# Tuning a minibinder against PhnB

The target is PhnB, a bacterial protein. Its binding site spans a helix, several β-strands and nearby loops, and the binder is a 91-residue minibinder that meets it mainly with two helices. All structures and effects on binding here are computed predictions, not measurements.

Target sequence: MVDPIPPGQHSLTAYLAVEDARSAIRFYVDAFGAVELYVGESPSGRIDHAELRIGDSSLVLVEPSEGNPLLPAAQPGTSVGLRLYLADVDAVHAEAVRLGARAFSPVKDLFYGDRSGTIVDPFGHVWILCTRTENLTLEEIQERARKLYGG

Starting binder: GRVIREFRRRFKRAARRFVRIIERVKDKELLYAFLDQFDMAHEQFKQLLRRLREAEAAGDERAERRTERRLERFFEDLEEMLDAREEEVKR

Computed backbone of the complex, before any changes:
Amino acid sequence: MVDPIPPGQHSLTAYLAVEDARSAIRFYVDAFGAVELYVGESPSGRIDHAELRIGDSSLVLVEPSEGNPLLPAAQPGTSVGLRLYLADVDAVHAEAVRLGARAFSPVKDLFYGDRSGTIVDPFGHVWILCTRTENLTLEEIQERARKLYGG
Amino acid sequence: GRVIREFRRRFKRAARRFVRIIERVKDKELLYAFLDQFDMAHEQFKQLLRRLREAEAAGDERAERRTERRLERFFEDLEEMLDAREEEVKR
């Protein structure tokens, strides 16, 4: 019996187009602790395909090629944001910025129990970086929202 | 000045309405989805308001008017979102 969703695969995997996949691999390894699983080169020496592991998830990188609908992130923005849960959002956000990312927002505590900050990486892709810091009940979140916004 | 204070008051009213809506949410995963959506709106509002303050400080009347129009469109979208969320919790 074939398993239509193979064990060890996820139902969704992000594919990101980047102009310079070698530099992107280095950035994601150094900033996000990504693990390089596979790097495929074309005969021309371009990277056709690279697969990285970040935490429990996969990320695929491709360089632009003829006929491929995946394009590098456009400035001033892109149509996709990637949320990444991490053990230490402060360390990762700071390291990403040191390595050339732009901080779109600083790391801050959100009232519903996440600590979060958003970066734009050097290749234009948007990462919403998060650490869950509190496991709040529905009622606790509702109470905090009332205090913050309610009259 | 006065225009910025009016937009802040309008956002505060929207936030109070949002609180009333989420008071009715019974599903924690739905609550997180609503919270994420509203947080994104709040960040967008802060960005637009910062741009308006910068344009006022620079005396750049074209940028002021452009940013005010963006804020009006932002509130139209926010109010439509709140309408939709309110209908969802009524069902």

Binder helix 1 lies against the target helix that carries Gln142, Arg146 and Tyr149, while helix 2 reaches across the loops and strands. Below, residues numbered up to 50 are the binder's, and higher numbers are the target's. Each candidate is built on and compared with the reference, the best design so far.

## Glu23Asp/Asp39Glu

In the starting design, Glu23 forms a salt bridge with target Arg146, and Asp39 only grazes Leu110 and Tyr112. Shortening one acid and lengthening the other is expected to help, and this candidate becomes the reference.

Asp23 keeps the bridge and also packs against Arg146. Glu39 rests on Leu110 and pairs with Lys108, probably thanks to its extra methylene. Either substitution could account for the gain.

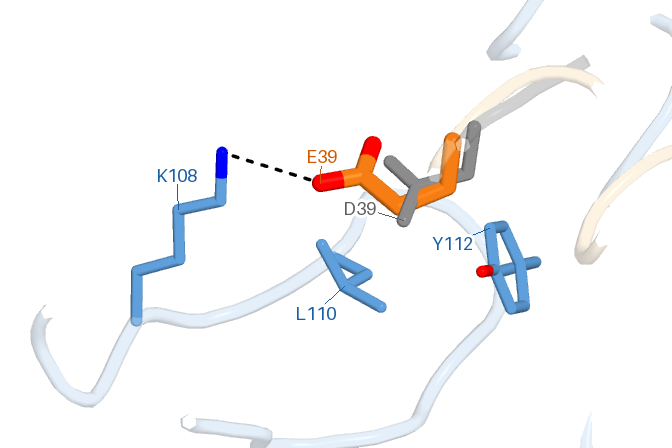
Asp39Glu near Lys108, Leu110 and Tyr112, with the old side chain gray, the new one orange and target residues blue. The close-ups each come from a single predicted structure, whose polar contacts are dashed; the text follows the consensus of the predictions, so the two can differ.

## Leu35Ala/Asp36Phe/Gln47His

Along helix 2, Leu35 lies against target Phe111 and Tyr112, Asp36 pairs with Arg83, and Gln47 touches Phe104 and hydrogen-bonds to its backbone. Together the substitutions are expected to help, so all three carry forward.

Ala35 and His47 keep their predecessors' packing partners, while Phe36 trades the salt bridge for packing on Arg83 and Ile128. Binder Phe18 and Glu39 now reach Phe111, though Glu39 loses Lys108. Broader nonpolar contact may explain the gain, but no substitution is isolated.

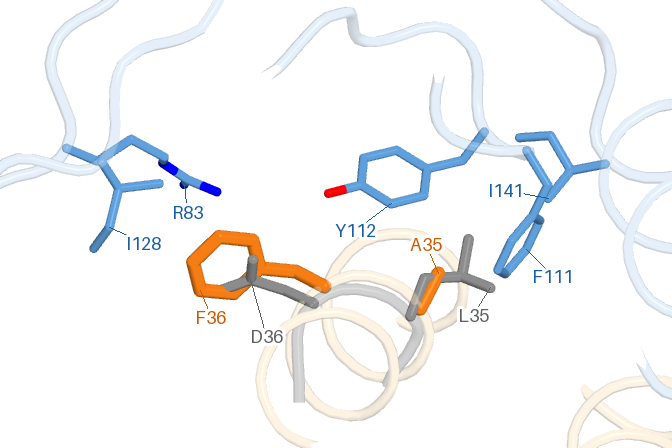
Leu35Ala and Asp36Phe with target Arg83, Phe111, Tyr112, Ile128 and Ile141.

## Arg16Tyr

Arg16, on helix 1, touches target Gly150. Tyrosine here is expected to make little difference, and the reference stands. The ring meets the same glycine, which has no side chain to favor either chemistry.

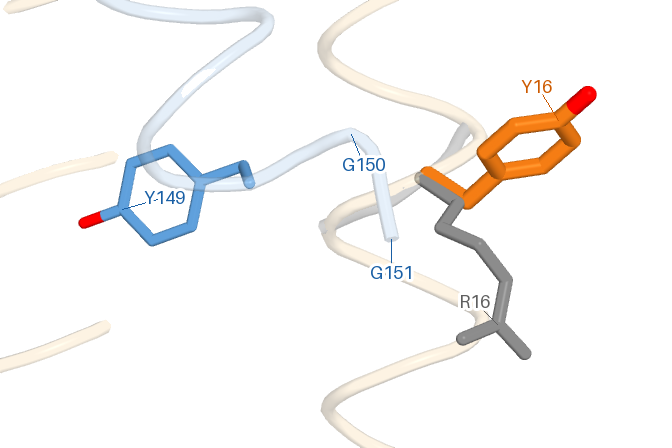
Arg16Tyr beside target Tyr149, Gly150 and Gly151.

## Val25Leu

Val25, in the loop between the helices, hydrogen-bonds to target Gln142 through its backbone. Predicted binding is about the same with leucine, which is not kept. The bond survives, as one might expect when the side chain takes no part in it.

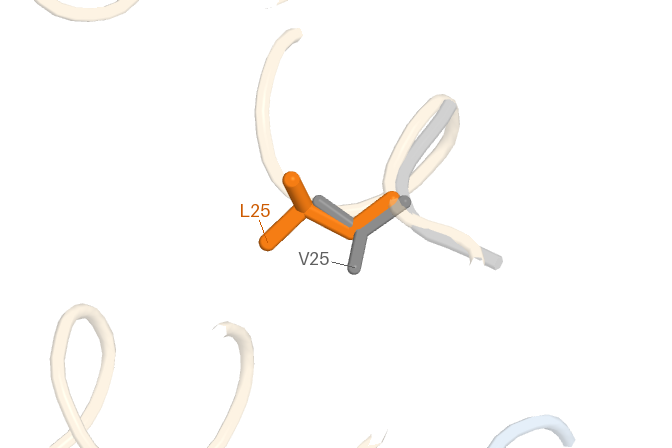
Val25Leu, with no target residue close enough to be drawn.

## Met40Arg

Met40 packs against Ile128 on a target strand. Arginine is expected to help, making this candidate the new reference.

Arg40 still covers Ile128, as its long aliphatic stem allows. Nearby, binder Glu43 exchanges its salt bridge with Lys108 for hydrogen bonds to Ser105 and Thr118. The benefit may therefore be indirect, with arginine helping to position the glutamate.

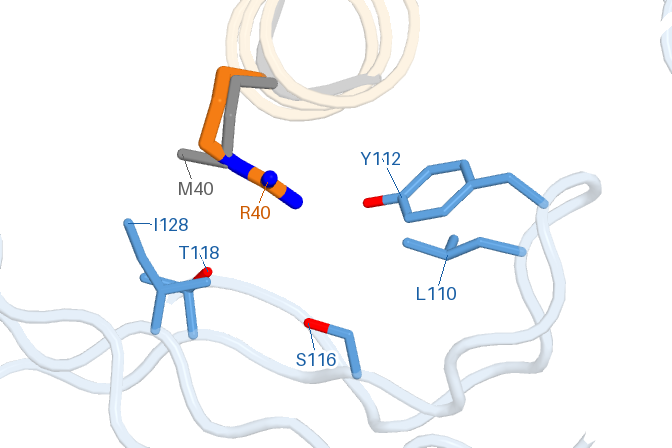
Met40Arg among target Leu110, Tyr112, Ser116, Thr118 and Ile128.

## Glu43Asn/Arg50Lys

Glu43 hydrogen-bonds to target Ser105 and Thr118, whereas Arg50 only brushes Phe104. This pair is expected to hurt and is dropped.

Asn43 hardly reaches Ser105, and Lys50 has no stable contact. The shorter, neutral amide's loss of hydrogen bonds is the likelier cause, though both positions change.

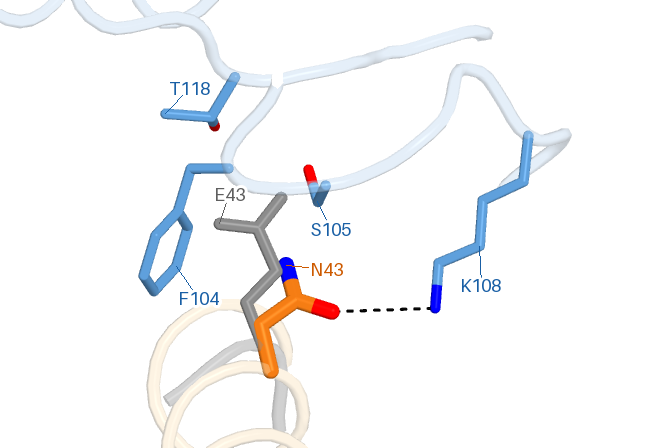
Glu43Asn with target Phe104, Ser105, Lys108 and Thr118.

## Phe36Leu

Phe36 lies on target Arg83 and Ile128. Leucine is expected to hurt badly, so phenylalanine stays.

Leu36 only skims Arg83 and Tyr112. Binder Arg40 also loses Ile128, and Glu43 its bond to Ser105. Being hydrophobic is apparently not enough: a broad, flat ring may be needed to span this patch and steady its neighbors.

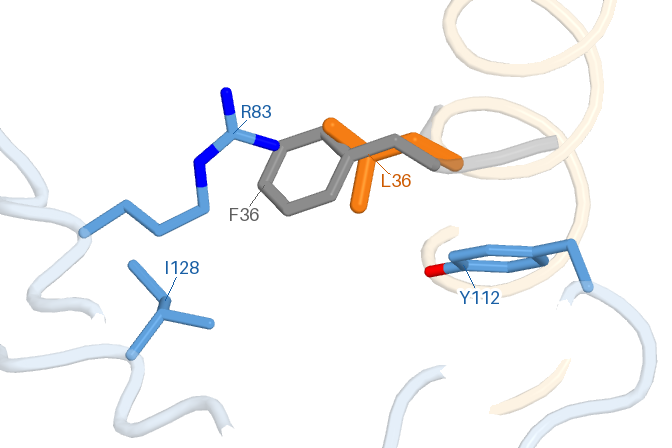
Phe36Leu near target Arg83, Tyr112 and Ile128.

## Arg24Gln/Tyr32Glu/Arg40Gln

Arg24 has no steady target contact. Tyr32 packs on Tyr112, Arg132 and Ile141 and hydrogen-bonds to Arg132, while Arg40 covers Ile128. The combination is expected to hurt and is set aside.

Gln24 stays clear of the target, and Glu32 replaces the ring's contacts with a salt bridge to Arg132. Gln40 makes only glancing contact, and binder Glu43 loses its bonds to Ser105 and Thr118. That fits a supporting role for Arg40, without proving it.

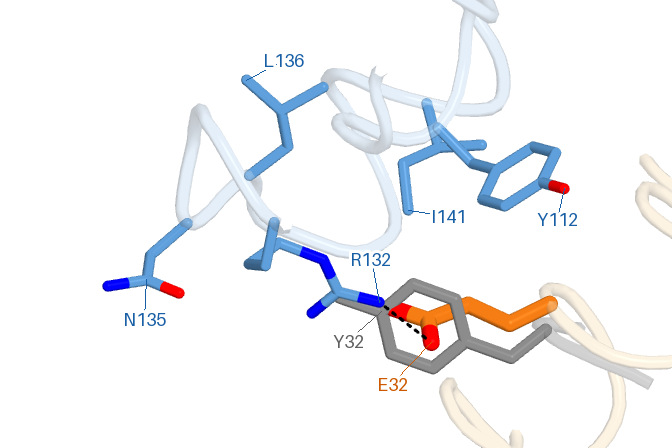
Tyr32Glu with target Tyr112, Arg132, Asn135, Leu136 and Ile141.

## Glu43Arg

Here the acid bonded to the hydroxyls of target Ser105 and Thr118 becomes a base. The reversal is expected to hurt severely and is not adopted.

Arg43 finds no lasting partner, and binder Phe36, Arg40 and His47 all lose packing. Arginine cannot accept hydrogen bonds as a carboxylate does, and its charge probably sits poorly near target Lys108 and binder Arg40.

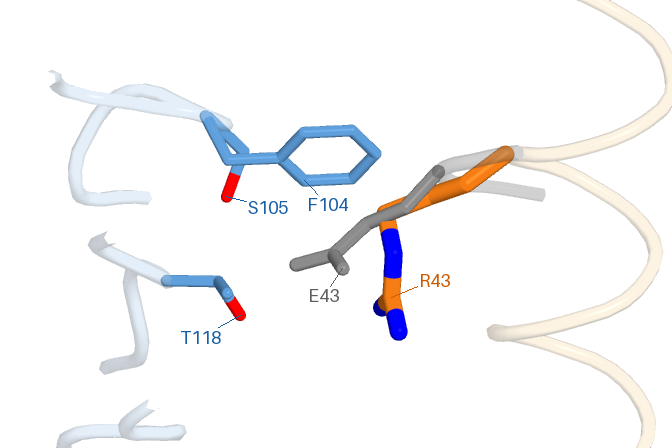
Glu43Arg beside target Phe104, Ser105 and Thr118.

## Val19Tyr/Lys28Tyr/Glu43Leu

Val19 touches target Arg146 and Tyr149. Lys28 rests on Thr137 and hydrogen-bonds to the Leu136 backbone, and Glu43 holds Ser105 and Thr118. This set is expected to hurt a great deal, leaving the reference in place.

Tyr19 spreads over Phe111, Ala145, Leu148 and Tyr149, while Tyr28 switches to Arg132 and Ile141. Leu43 touches Ser105 but cannot hydrogen-bond to it. That loss echoes the earlier results at 43, although the bulky tyrosines may share responsibility.

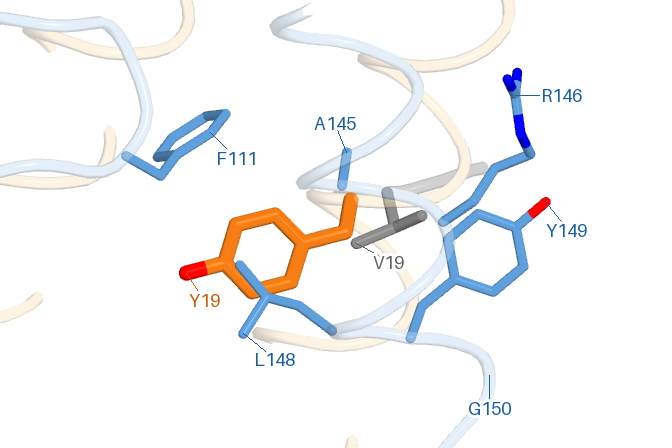
Val19Tyr with target Phe111, Ala145, Arg146, Leu148, Tyr149 and Gly150.

## Tyr32Arg/Phe36Glu

Tyr32 sits against target Tyr112, Arg132 and Ile141, and Phe36 against Arg83 and Ile128. Charging both positions is expected to hurt greatly, and neither substitution is retained.

Arg32 bonds to the Tyr112 backbone but brings positive charge close to Arg132. Glu36 pairs with Arg83, yet binder Arg40 and Glu43 lose contacts, much as with Leu36. Repulsion and lost ring packing plausibly both contribute.

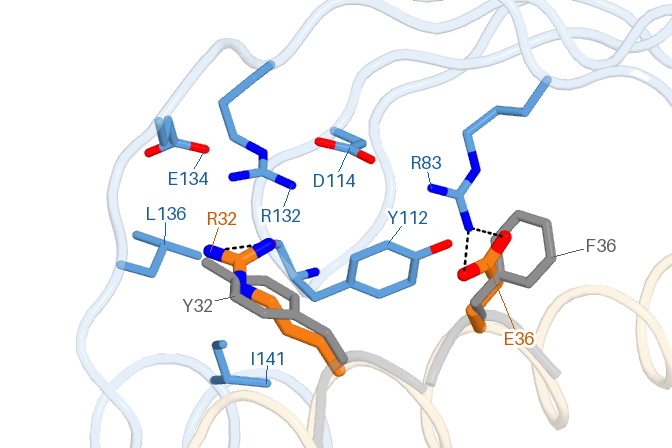
Tyr32Arg and Phe36Glu amid target Arg83, Tyr112, Asp114, Arg132, Glu134, Leu136 and Ile141.

## Tyr32Gln/Glu39Met

Tyr32 both packs and hydrogen-bonds at target Arg132. Glu39 lies on Leu110 and Phe111 and hydrogen-bonds to Tyr149. Changing both is expected to hurt, so the reference holds.

Gln32 makes only faint contact with tyrosine's former partners. Met39 packs on Phe111 and Tyr149 but gives up the hydrogen bond. Weakening either polar link could explain the decline.

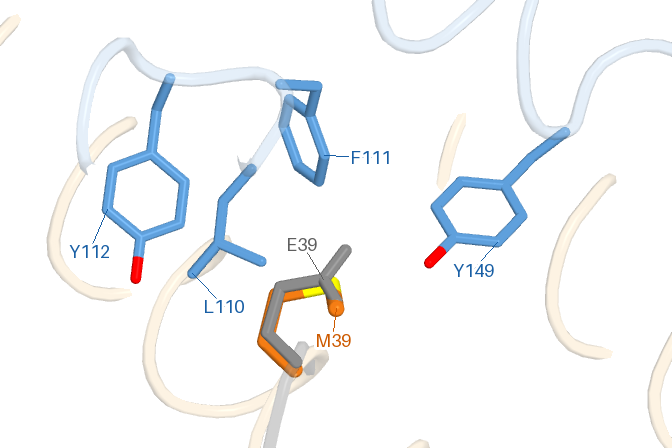
Glu39Met with target Leu110, Phe111, Tyr112 and Tyr149.

## Val19Met/Asp23Glu/Lys26Ser

Val19 meets target Arg146 and Tyr149, Asp23 packs and pairs with Arg146, and Lys26 grazes Leu138. These substitutions are expected to hurt and go no further.

Met19 adds Ala145, Glu23 keeps only the salt bridge, and Ser26 remains peripheral. On helix 2, Glu39 and His42 lose their hydrogen bonds to Tyr149. The longer side chains on helix 1 may shift how that tyrosine is held.

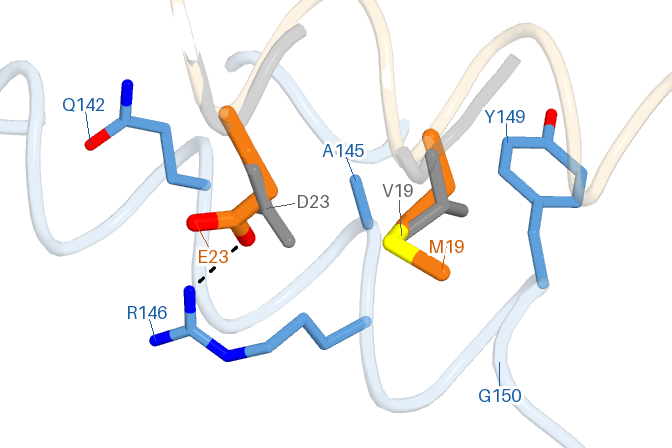
Val19Met and Asp23Glu along target Gln142, Ala145, Arg146, Tyr149 and Gly150.

## Leu31Phe/Arg50Tyr

Leu31 nestles against target Leu138 and Ile141, while Arg50 just reaches Phe104. Aromatic rings at both positions are expected to hurt heavily, and the candidate is discarded.

Phe31 adds Phe111 and Gln142, Tyr50 has no steady contact, and binder Tyr32 loses its bond to Arg132. Crowding at 31 is possible, but the contacts do not explain so large a drop.

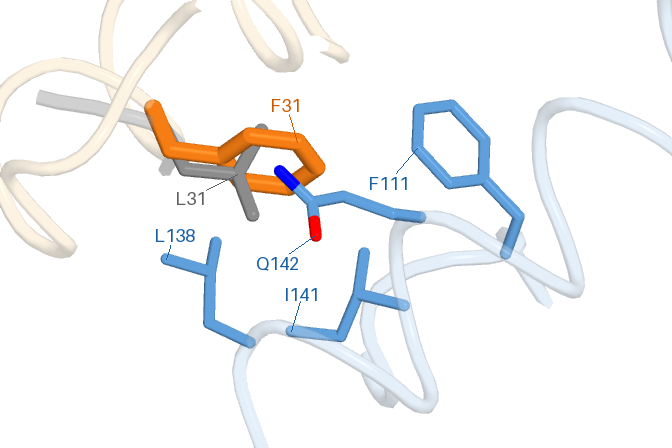
Leu31Phe with target Phe111, Leu138, Ile141 and Gln142.

## Tyr32Glu

This time Tyr32, which contacts target Tyr112, Arg132 and Ile141, changes alone. Glutamate is expected to neither help nor hurt appreciably, so the reference keeps tyrosine.

Glu32's salt bridge to Arg132 seems to compensate for the ring's contacts. The earlier loss with Arg24Gln/Tyr32Glu/Arg40Gln therefore points more toward Arg40Gln, since position 24 sits off the interface.

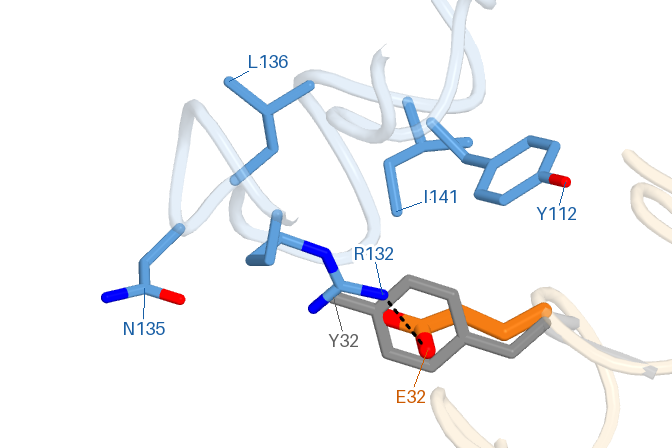
Tyr32Glu near target Tyr112, Arg132, Asn135, Leu136 and Ile141.

## The resulting design

The best design is the Met40Arg candidate, which also carries Glu23Asp, Leu35Ala, Asp36Phe, Asp39Glu and Gln47His. Its predicted binding is far better than the starting design's, and its interface is modelled with confidence.

Final binder: GRVIREFRRRFKRAARRFVRIIDRVKDKELLYAFAFQFERAHEQFKHLLRRLREAEAAGDERAERRTERRLERFFEDLEEMLDAREEEVKR

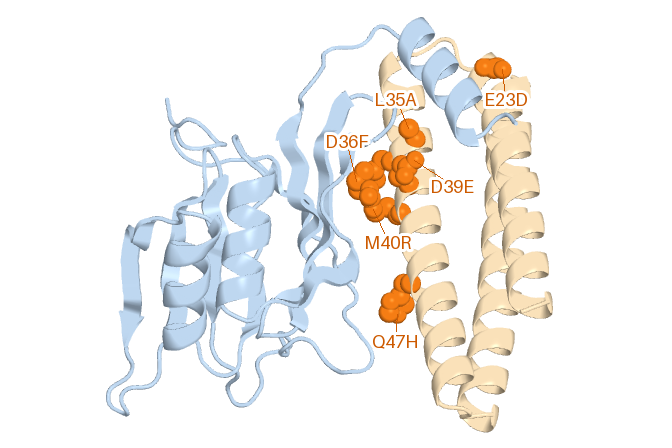
The final complex, with the target pale blue, the binder pale orange and side chains that differ from the start as orange spheres.

## What PhnB wants from a binder

The predictions most clearly favor a cluster on binder helix 2: phenylalanine at 36 over target Arg83 and Ile128, arginine at 40 on Ile128, and glutamate at 43 bonding to Ser105 and Thr118. Position 32 accepts tyrosine or glutamate, both of which engage Arg132.

With less certainty, because they were only changed in groups, the predictions favor Glu39 toward target Tyr149, Asp23 against Arg146, and modest hydrophobic side chains at 19, 31 and 35. Positions 16 and 25 tolerate the substitutions tried.

They argue against giving up the ring at 36 or the acid at 43, and more tentatively against positive charge beside target Arg132 or extra bulk at 19 and 31. On this surface, touching more target residues does not by itself improve predicted binding.